Target, a STAS/SEC14 domain-containing protein from Erythrobacter: MIVIAPSHSVVLYEELAEVHFSISGFWDLEGMTAFLGKLDATSLPLVKARRPIVVFGDFTDFVPQDRATGDAIRAQLLNAQKFGLRRVSIIGASALVKMQYRRLSDGIEVQFFDDKITALSWLREVRL

Starting binder: QNESSVRRLFERLFELFKDYLKDPEGFSEEEVDEIFELFFQIVRMVMSSGNPESQELFERLQERMREEEEEAERSRQ

Computed backbone of the complex, before any changes:
Amino acid sequence: MIVIAPSHSVVLYEELAEVHFSISGFWDLEGMTAFLGKLDATSLPLVKARRPIVVFGDFTDFVPQDRATGDAIRAQLLNAQKFGLRRVSIIGASALVKMQYRRLSDGIEVQFFDDKITALSWLREVRL
Amino acid sequence: QNESSVRRLFERLFELFKDYLKDPEGFSEEEVDEIFELFFQIVRMVMSSGNPESQELFERLQERMREEEEEAERSRQ
Repeated sequence: MIVIAPSHSVVLYEELAEVHFSISGFWDLEGMTAFLGKLDATSLPLVKARRPIVVFGDFTDFVPQDRATGDAIRAQLLNAQKFGLRRVSIIGASALVKMQYRRLSDGIEVQFFDDKITALSWLREVRL
Repeated sequence: QNESSVRRLFERLFELFKDYLKDPEGFSEEEVDEIFELFFQIVRMVMSSGNPESQELFERLQERMREEEEEAERSRQ
């Protein structure tokens, strides 16, 4: 594998109204679409409960994605915003991934952090 | 042969990447697009080749980029 094999995890913390995910590698559009569908499905209980949603992402070993895949990511983010996404905090992103994700997430409150504790603290400020 | 093409594309990408790390605000949208286009060309070439030598080269090039990012971070301190 010339890039890190695509892999992911998604976990709902319903009591906190948080979705945590990790993502790595280089993805084709079909695989990314399936992952984004899993994010949407995992978030559905929070959407149905009309709760504000915050998301924590671990981008360790994630690399820039091609234009079609990036467009799918942006479409999913804009849709998530319509359904209650308030903040996304991210750790592990490289400079290239930060460059790309800032463009994809324009208009959405996203921040990058060096460590998970700080990323979660910022994420949880939305409750104040 | 594929490795030679990958090396040439990476050298161009790495020059732009270093310049970006020094002055991100000075990069135009076109220059950022060029960085991504070079990156995607490299990925496509290495994926299409399917050989372990190209994969090892790509991994080493990513490590060089990571090292440069860390060095740029330290220089801002």

Every structure and every outcome described here is computed by a model; none has been measured in an experiment.

## Mutant 1: positions 32, 40 and 51

Problem: I hope you don't mind my asking, but do isoleucine in place of Val32, valine in place of Phe40 and threonine in place of Asn51, made together in the starting binder, reduce how well it holds onto the target?

Solution: No, the predicted hold becomes firmer, and this mutant becomes the incumbent. Positions 32 and 40 lie on the binder's second helix, and position 51 is in the loop after it. Ile32 keeps the contacts Val32 has, with the target's Met99 and Arg103. Residue 51 has no lasting contact with the target before or after. The visible change is at position 40. Phe40 lies against the target's Pro64, Gln65 and Asp66, whereas Val40 touches Phe26 and Asp66. Nearby, the binder's Arg44 gains a salt bridge with Asp66. Perhaps the smaller valine leaves the arginine more room, but the three mutations come together, so none can claim the gain alone.

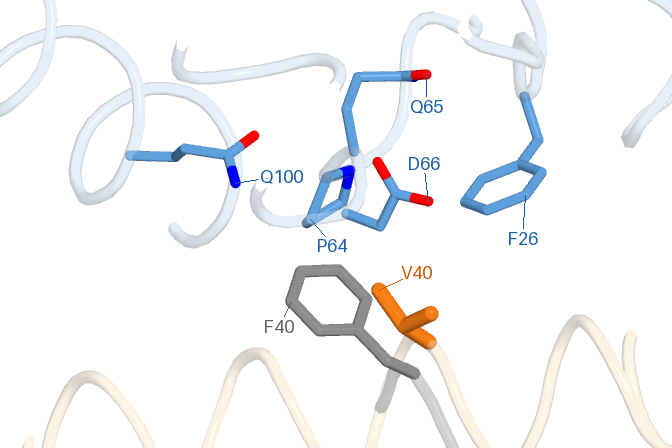
Valine in place of Phe40, with the old side chain in gray, the new one in orange and the target's Phe26, Pro64, Gln65, Asp66 and Gln100 in blue. In every panel, a dashed line is a polar contact in that particular model; the description keeps to bonds found in a majority of the models.

## Mutant 2: position 59

Problem: What verdict would you give glutamine in place of Glu59, on the third helix, for binding the target?

Solution: Neutral; predicted binding is flat, and the incumbent stays. Glu59 only grazes the target's Val3, and Gln59 only grazes Met1. The mutation removes a negative charge while keeping the side chain about the same size. With so little contact on either side of the change, that charge probably has little to act on. The binder's Gln55 also picks up a contact with the target's Ile2, without any visible benefit to the prediction.

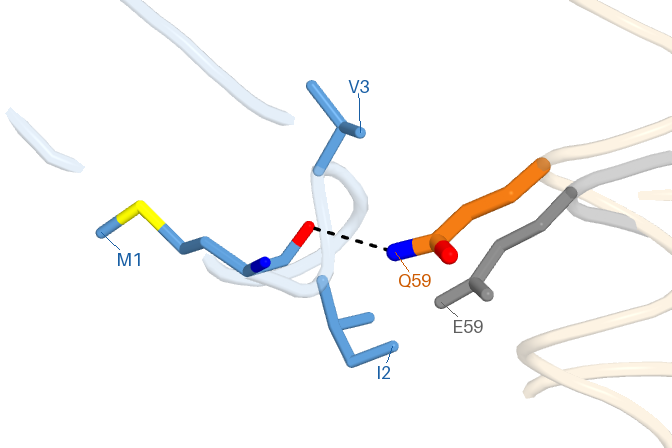
Glutamine in place of Glu59, with the target's Met1, Ile2 and Val3.

## Mutant 3: position 17

Problem: I wonder if you could help me understand the effect of leucine in place of Phe17, on the first helix, on how well the binder recognises the target.

Solution: Predicted recognition suffers, and the incumbent is kept. Phe17 rests against the target's Ala95 and Leu96; Leu17 keeps Leu96 but loses Ala95. Two contacts appear elsewhere: the binder's Glu37 forms a salt bridge with the target's Arg67, and its Glu69 touches Ser94. They do not make up the difference. A likely reading is that leucine, being smaller and not aromatic, covers less of this greasy patch in the incumbent as it stands.

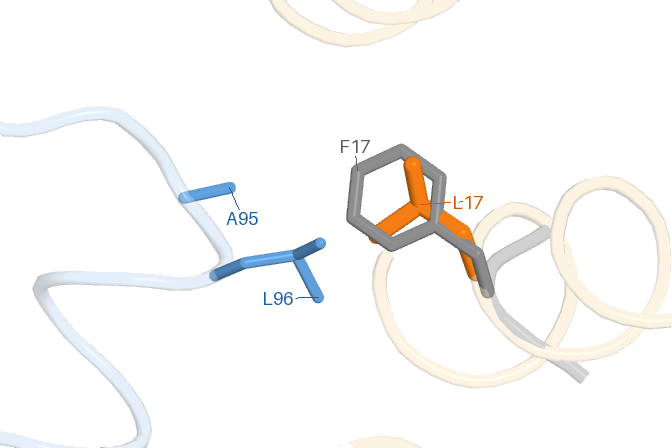
Leucine in place of Phe17, with the target's Ala95 and Leu96.

## Mutant 4: positions 14, 40 and 55

Problem: Consider tyrosine in place of Phe14, leucine in place of Val40 and alanine in place of Gln55, made together. Do they raise, lower or preserve binding to the target?

Solution: They lower it, by the model's prediction, and the incumbent is unchanged. Residue 14 has no lasting contact with the target in either form. Leu40 still touches the target's Phe26 and Asp66, as Val40 does. On the third helix, Ala55 has only a trace of Gln55's contact with Met1. The clearer losses are at neighbours: the binder's Val43 leaves the target's Ile4, and Arg44 loses its salt bridge with Asp66. The bulkier leucine may crowd that arginine, but with three mutations at once the blame cannot be assigned.

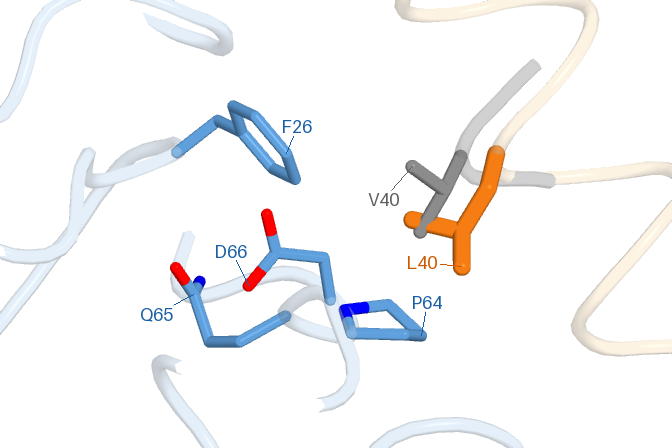
Leucine in place of Val40, with the target's Phe26, Pro64, Gln65 and Asp66.

## Mutant 5: position 37

Problem: With respect to the target, would you kindly let me know whether the variant with isoleucine in place of Glu37, on the second helix, is predicted to be an improvement on the incumbent?

Solution: No, it is predicted to be roughly equal, so the incumbent stays. Neither Glu37 nor Ile37 makes a lasting contact with the target. Exchanging a charged side chain for a greasy one is a large chemical change, yet here it seems to take place where the target hardly notices.

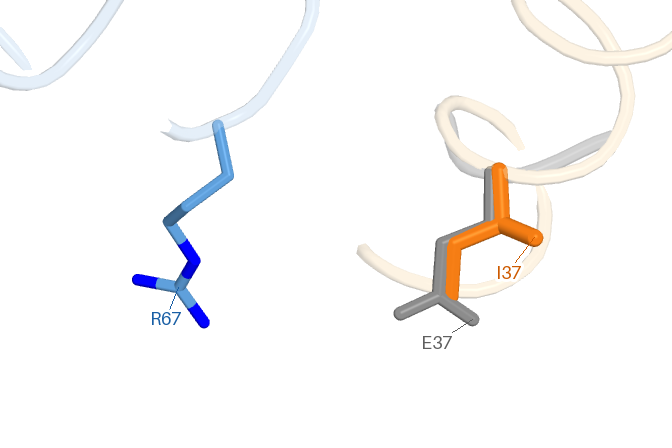
Isoleucine in place of Glu37, with the target's Arg67.

## Mutant 6: position 21

Problem: I hope you don't mind my asking, but does proline in place of Leu21, on the first helix, reduce how well the binder holds onto the target?

Solution: Yes, the predicted hold is reduced, and the incumbent remains. Leu21 only brushes the target's Ala95, and Pro21 makes no lasting contact at all. That small loss seems too little to explain the result. Elsewhere, the binder's Phe36 gains Leu96 and Glu69 gains a salt bridge with the target's Lys98, while Val43 loses Ile4. The likelier cause is the binder's own shape, since proline tends to disturb a helix.

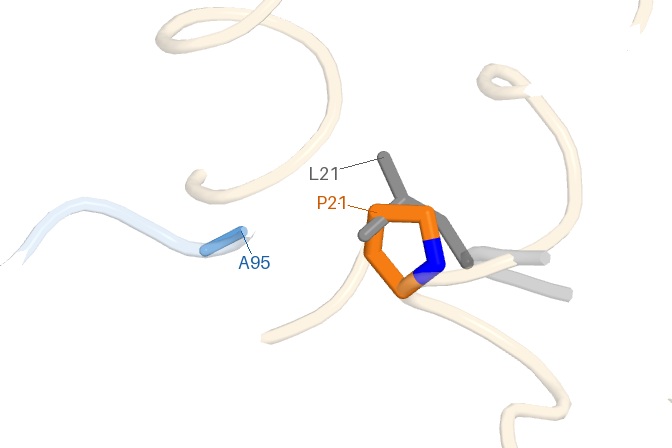
Proline in place of Leu21, with the target's Ala95.

## Mutant 7: position 55

Problem: What verdict would you give leucine in place of Gln55, on the third helix, for binding the target?

Solution: Neutral; binding is predicted to be flat, and the incumbent carries on. Gln55 touches the target's Met1, and Leu55 has no lasting contact. Losing that touch costs nothing visible, which suggests that the contact with Met1 contributes little in the incumbent.

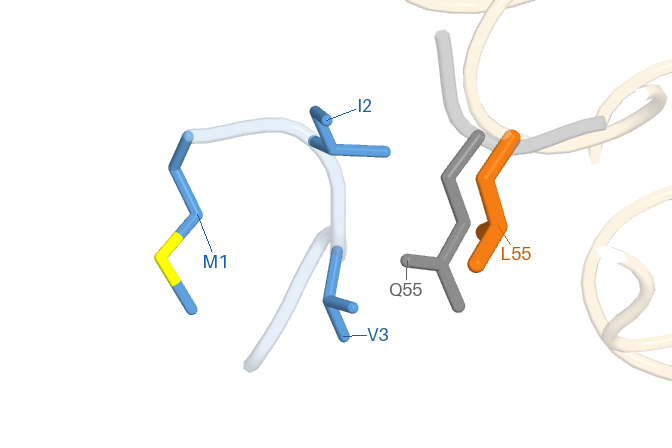
Leucine in place of Gln55, with the target's Met1, Ile2 and Val3.

## Mutant 8: positions 37, 40 and 44

Problem: I wonder if you could help me understand the combined effect of arginine in place of Glu37, glycine in place of Val40 and leucine in place of Arg44 on how well the binder recognises the target.

Solution: Recognition is predicted to suffer, and the incumbent is retained. All three positions are on the second helix. Residue 37 has no lasting contact with the target before or after. Gly40, with no side chain to offer, gives up Val40's contacts with the target's Phe26 and Asp66. Leu44 carries no charge, so it cannot keep Arg44's salt bridge with Asp66. Losing both anchors plausibly explains the drop, though the mutant cannot say which one matters more.

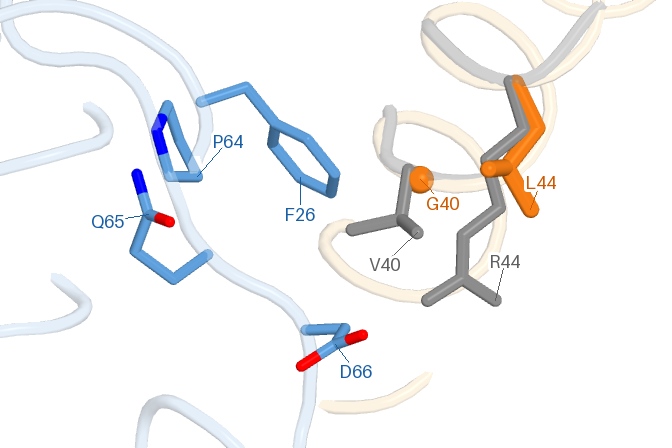
Glycine in place of Val40 and leucine in place of Arg44, with the target's Phe26, Pro64, Gln65 and Asp66.

## Mutant 9: position 20

Problem: Consider histidine in place of Tyr20, on the first helix. Does it raise, lower or preserve binding to the target?

Solution: It preserves it, according to the prediction, and the incumbent stays. Tyr20 lies against the target's Met99, and His20 does the same. Both side chains are aromatic rings, which may be why one can stand in for the other. The binder's Ile32 loses its own contact with Met99, apparently without penalty.

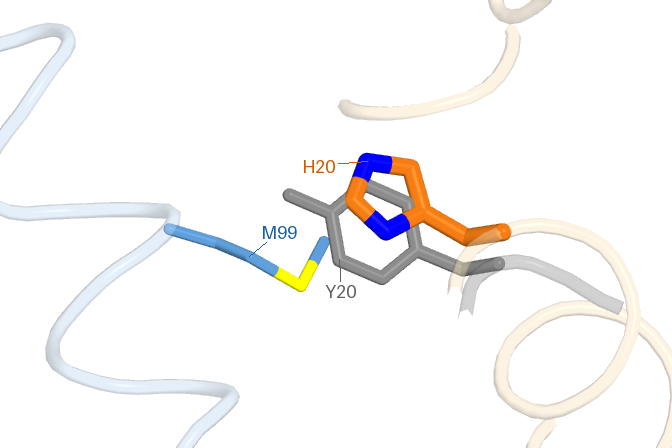
Histidine in place of Tyr20, with the target's Met99.

## Mutant 10: positions 20, 21 and 43

Problem: With respect to the target, would you kindly let me know whether the variant with arginine in place of Tyr20, methionine in place of Leu21 and leucine in place of Val43 is predicted to be an improvement on the incumbent?

Solution: No, it is predicted to be a step backward, and the incumbent holds its place. On the first helix, Arg20 still touches the target's Met99, while Met21 trades a faint touch on Ala95 for one on Met99. On the second, Leu43 keeps Phe26 but exchanges Ile4 for Val3. The binder's Val46, Gln55 and Phe58 all gain Ile2. Against that, Ile32 and Ile35 lose Met99, and Phe36 loses Pro64. The contacts thus shift away from Met99, perhaps because a charged arginine suits that greasy neighbour less well. The three mutations cannot be separated.

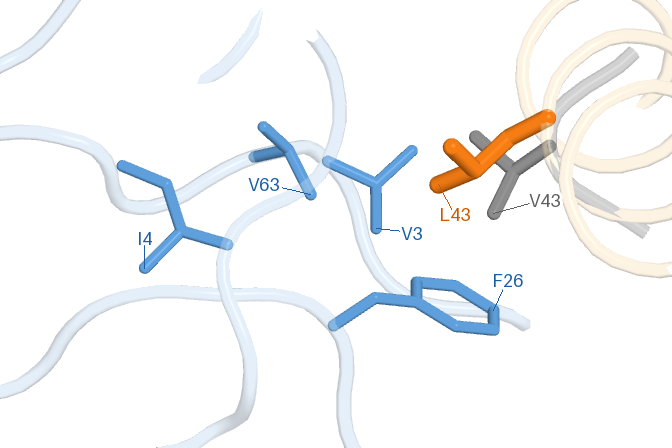
Leucine in place of Val43, with the target's Val3, Ile4, Phe26 and Val63.

## Mutant 11: position 39

Problem: I hope you don't mind my asking, but does tryptophan in place of Phe39, on the second helix, reduce how well the binder holds onto the target?

Solution: No, the predicted hold is unaffected, and the incumbent is not replaced. Phe39 sits against the target's Val63, Pro64 and Leu96. Trp39 keeps all three and adds a hydrogen bond to the backbone of Pro64. Both residues are large and aromatic, so the greasy contact carries over; the extra bond brings no predicted gain.

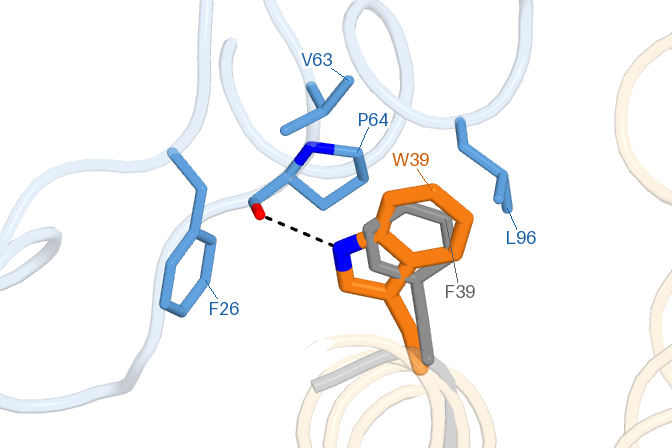
Tryptophan in place of Phe39, with the target's Phe26, Val63, Pro64 and Leu96.

## Mutant 12: positions 6, 47 and 55

Problem: What verdict would you give methionine in place of Val6, isoleucine in place of Met47 and leucine in place of Gln55, taken together, for binding the target?

Solution: Neutral; predicted binding is flat, and the incumbent stays. Residue 6, on the first helix, has no lasting contact with the target in either form. On the second helix, Ile47 keeps Met47's contacts with the target's Ile4 and Phe26, one greasy side chain replacing another. On the third, Leu55 touches Ile2 where Gln55 touches Met1. The binder's Ile35 loses Met99, with no visible effect on the overall prediction.

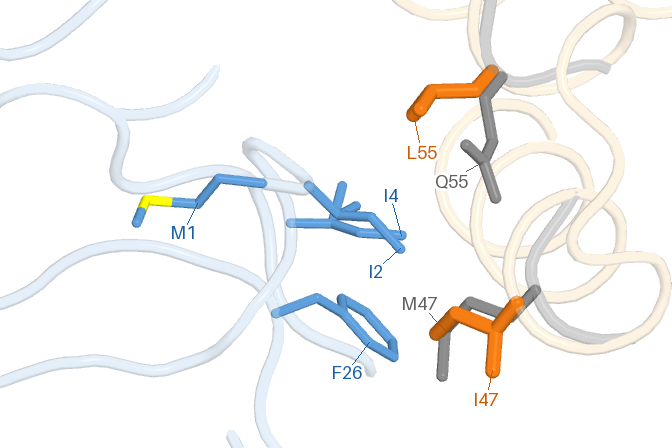
Isoleucine in place of Met47 and leucine in place of Gln55, with the target's Met1, Ile2, Ile4 and Phe26.

## Mutant 13: position 65

Problem: I wonder if you could help me understand the effect of lysine in place of Met65, on the third helix, on how well the binder recognises the target.

Solution: Predicted recognition suffers badly, and the incumbent is kept. Met65 and Lys65 both touch the target's Leu96, so the listed contact survives while its character changes. A positive charge beside a greasy leucine is a poor match, which probably accounts for much of the fall. Elsewhere, the binder's Ile32 loses Met99 and Met47 loses Ile4, while Gln55 gains Val3.

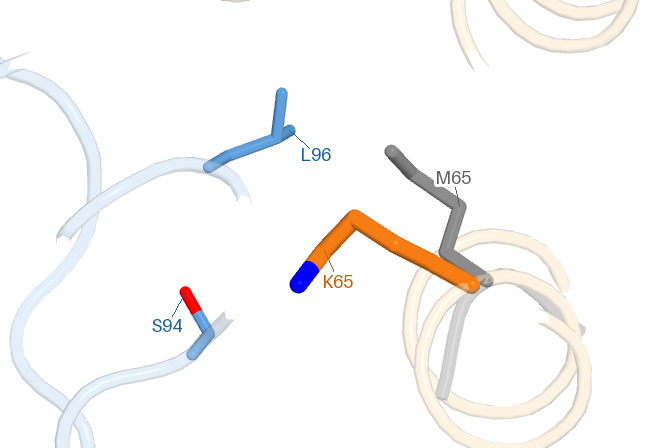
Lysine in place of Met65, with the target's Ser94 and Leu96.

## Mutant 14: position 36

Problem: Consider leucine in place of Phe36, on the second helix. Does it raise, lower or preserve binding to the target?

Solution: It raises it, the model predicts, and this mutant becomes the new incumbent. Phe36 lies against the target's Pro64, Met99 and Gln100, and Leu36 touches exactly the same three. The contacts therefore do not explain the gain. Leucine is smaller and still greasy, so it may simply fit with less crowding, but that is a guess.

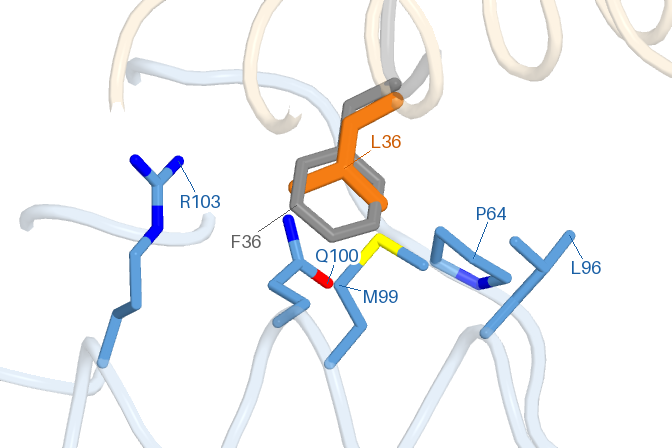
Leucine in place of Phe36, with the target's Pro64, Leu96, Met99, Gln100 and Arg103.

## Mutant 15: position 2

Problem: With respect to the target, would you kindly let me know whether the variant with proline in place of Asn2, near the start of the first helix, is predicted to be an improvement on the incumbent?

Solution: No, it is predicted to be roughly equal, and the incumbent stays. Neither Asn2 nor Pro2 has a lasting contact with the target. Proline is usually easier to accommodate at the beginning of a helix than further along, which may be why it does no visible harm.

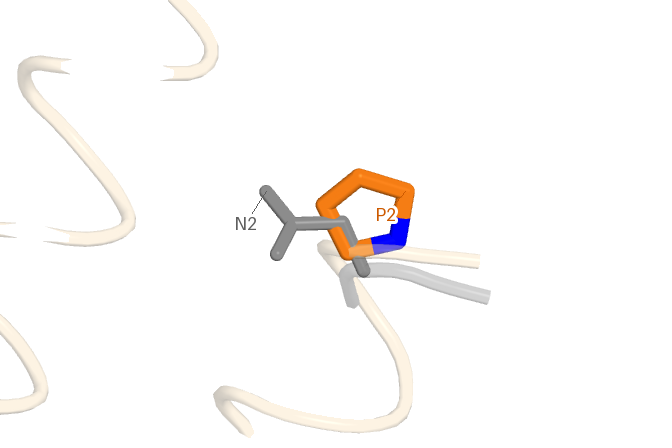
Proline in place of Asn2, with no target residue close enough to be drawn.

## Mutant 16: position 17

Problem: I hope you don't mind my asking, but does leucine in place of Phe17, now tried in the incumbent that carries Leu36, reduce how well the binder holds onto the target?

Solution: No, the predicted hold is unaffected, and the incumbent remains. Phe17 rests against the target's Ala95 and Leu96, while Leu17 only skims them. The same mutation lowers predicted binding in the earlier incumbent, which has Phe36. The cost of the smaller side chain therefore seems to depend on its surroundings, and the contacts do not show why.

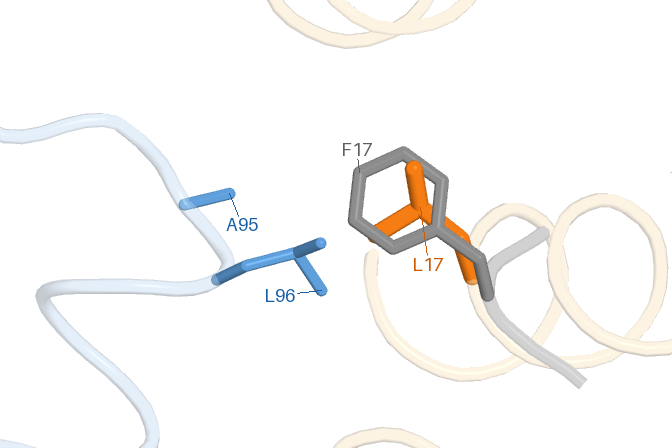
Leucine in place of Phe17, with the target's Ala95 and Leu96.

## Mutant 17: position 35

Problem: What verdict would you give methionine in place of Ile35, on the second helix, for binding the target?

Solution: Neutral; binding is predicted to be flat, and the incumbent is unchanged. Ile35 and Met35 both lie against the target's Met99. Each is uncharged and greasy, so the character of the contact probably stays much the same.

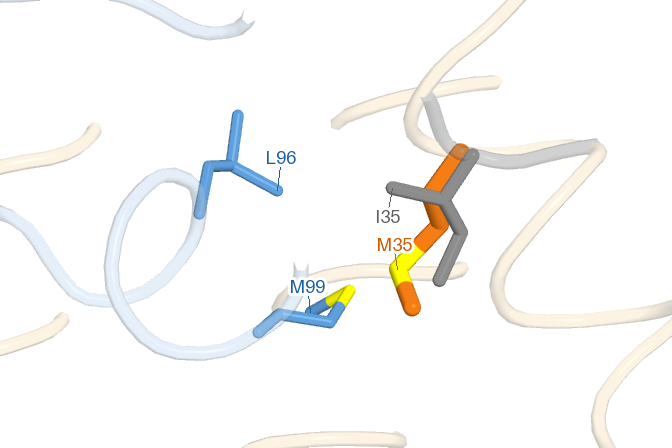
Methionine in place of Ile35, with the target's Leu96 and Met99.

## Mutant 18: positions 17, 35 and 47

Problem: I wonder if you could help me understand the combined effect of glycine in place of Phe17, lysine in place of Ile35 and valine in place of Met47 on how well the binder recognises the target.

Solution: Predicted recognition suffers badly, and the incumbent stays. Gly17 only skims the target's Ala95 and Leu96, Lys35 loses Met99, and Val47 keeps Ile4 but drops Phe26. The binder's Glu69 also loses its contact with Ala95 and its hydrogen bond to that residue's backbone. New contacts, including a salt bridge from the binder's Arg66 to the target's Asp61, do not compensate. Stripping greasy bulk from several places at once is a reasonable explanation, but the share owed to each mutation is unknown.

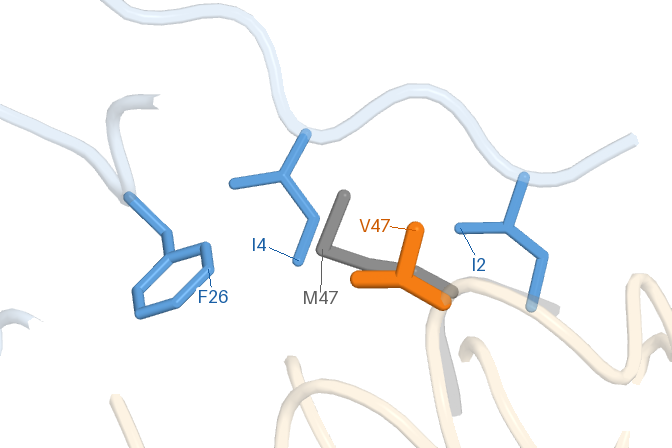
Valine in place of Met47, with the target's Ile2, Ile4 and Phe26.

## Mutant 19: position 42

Problem: Consider methionine in place of Ile42, on the second helix. Does it raise, lower or preserve binding to the target?

Solution: It preserves it, by prediction, and the incumbent is not replaced. Neither Ile42 nor Met42 makes a lasting contact with the target. One greasy side chain gives way to another away from the interface, so little change is unsurprising.

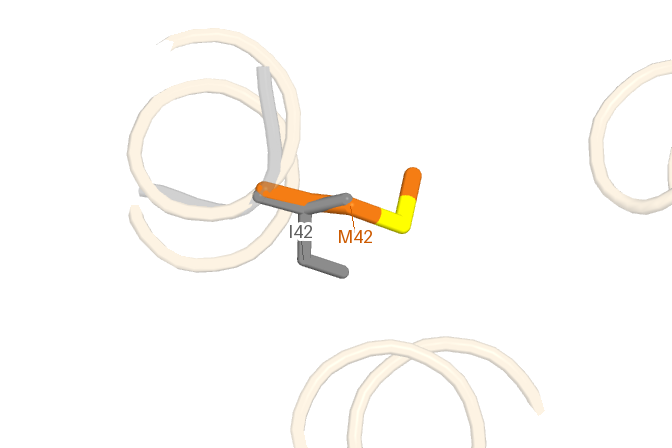
Methionine in place of Ile42, with no target residue close enough to be drawn.

## The final design

Problem: Which design stands at the end, and how does it compare with the start?

Solution: The best is the mutant with leucine in place of Phe36, which also carries Ile32, Val40 and Thr51. It is predicted to bind far better than the starting binder, and the model is confident of its interface.

Final binder: QNESSVRRLFERLFELFKDYLKDPEGFSEEEIDEILELFVQIVRMVMSSGTPESQELFERLQERMREEEEEAERSRQ

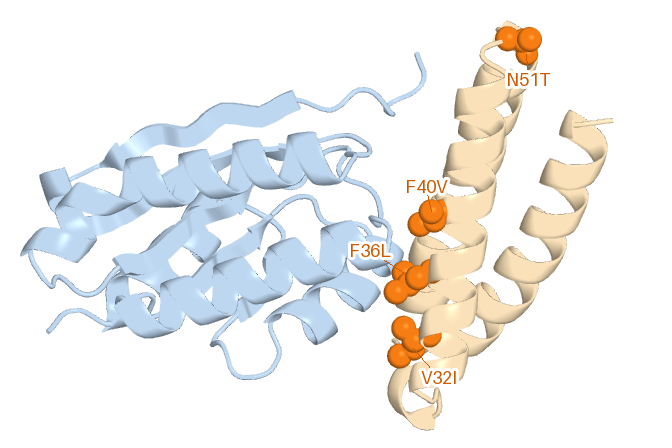
The whole final complex, with the target in pale blue, the binder in pale orange and the side chains that differ from the start as orange spheres.

## What this target wants from a binder

Problem: What should a designer take from these predictions?

Solution: They favor a greasy face built mainly on the second helix. Around the target's Met99, Ile32, Ile35 and Leu36 do this work, helped by Tyr20 from the first helix. Position 35 accepts methionine, and position 20 accepts histidine. Leucine is the better choice at 36, for reasons the contacts leave open. Phe39 covers Val63, Pro64 and Leu96, where a large aromatic side chain serves well. Val43 and Met47 meet the target's Phe26, and isoleucine at 47 appears tolerable.

Near Asp66, the predictions favor a modest greasy side chain at 40 beside a positively charged Arg44. The mutants that lose that salt bridge fare worse, though always with other mutations present. Asp33 and Glu29 offer the matching negative charges to the target's Arg103, and Asp33 also reaches Arg67; neither position is tested here.

At 65, an uncharged greasy side chain is strongly preferred to lysine. Phe17 is a sensible default, although leucine costs nothing visible once Leu36 is present. Positions 37, 55 and 59 look forgiving, so they offer little leverage. The things to avoid are a charge against the greasy patch at Leu96, proline within the first helix at 21, and, more tentatively, removing several greasy contacts at once.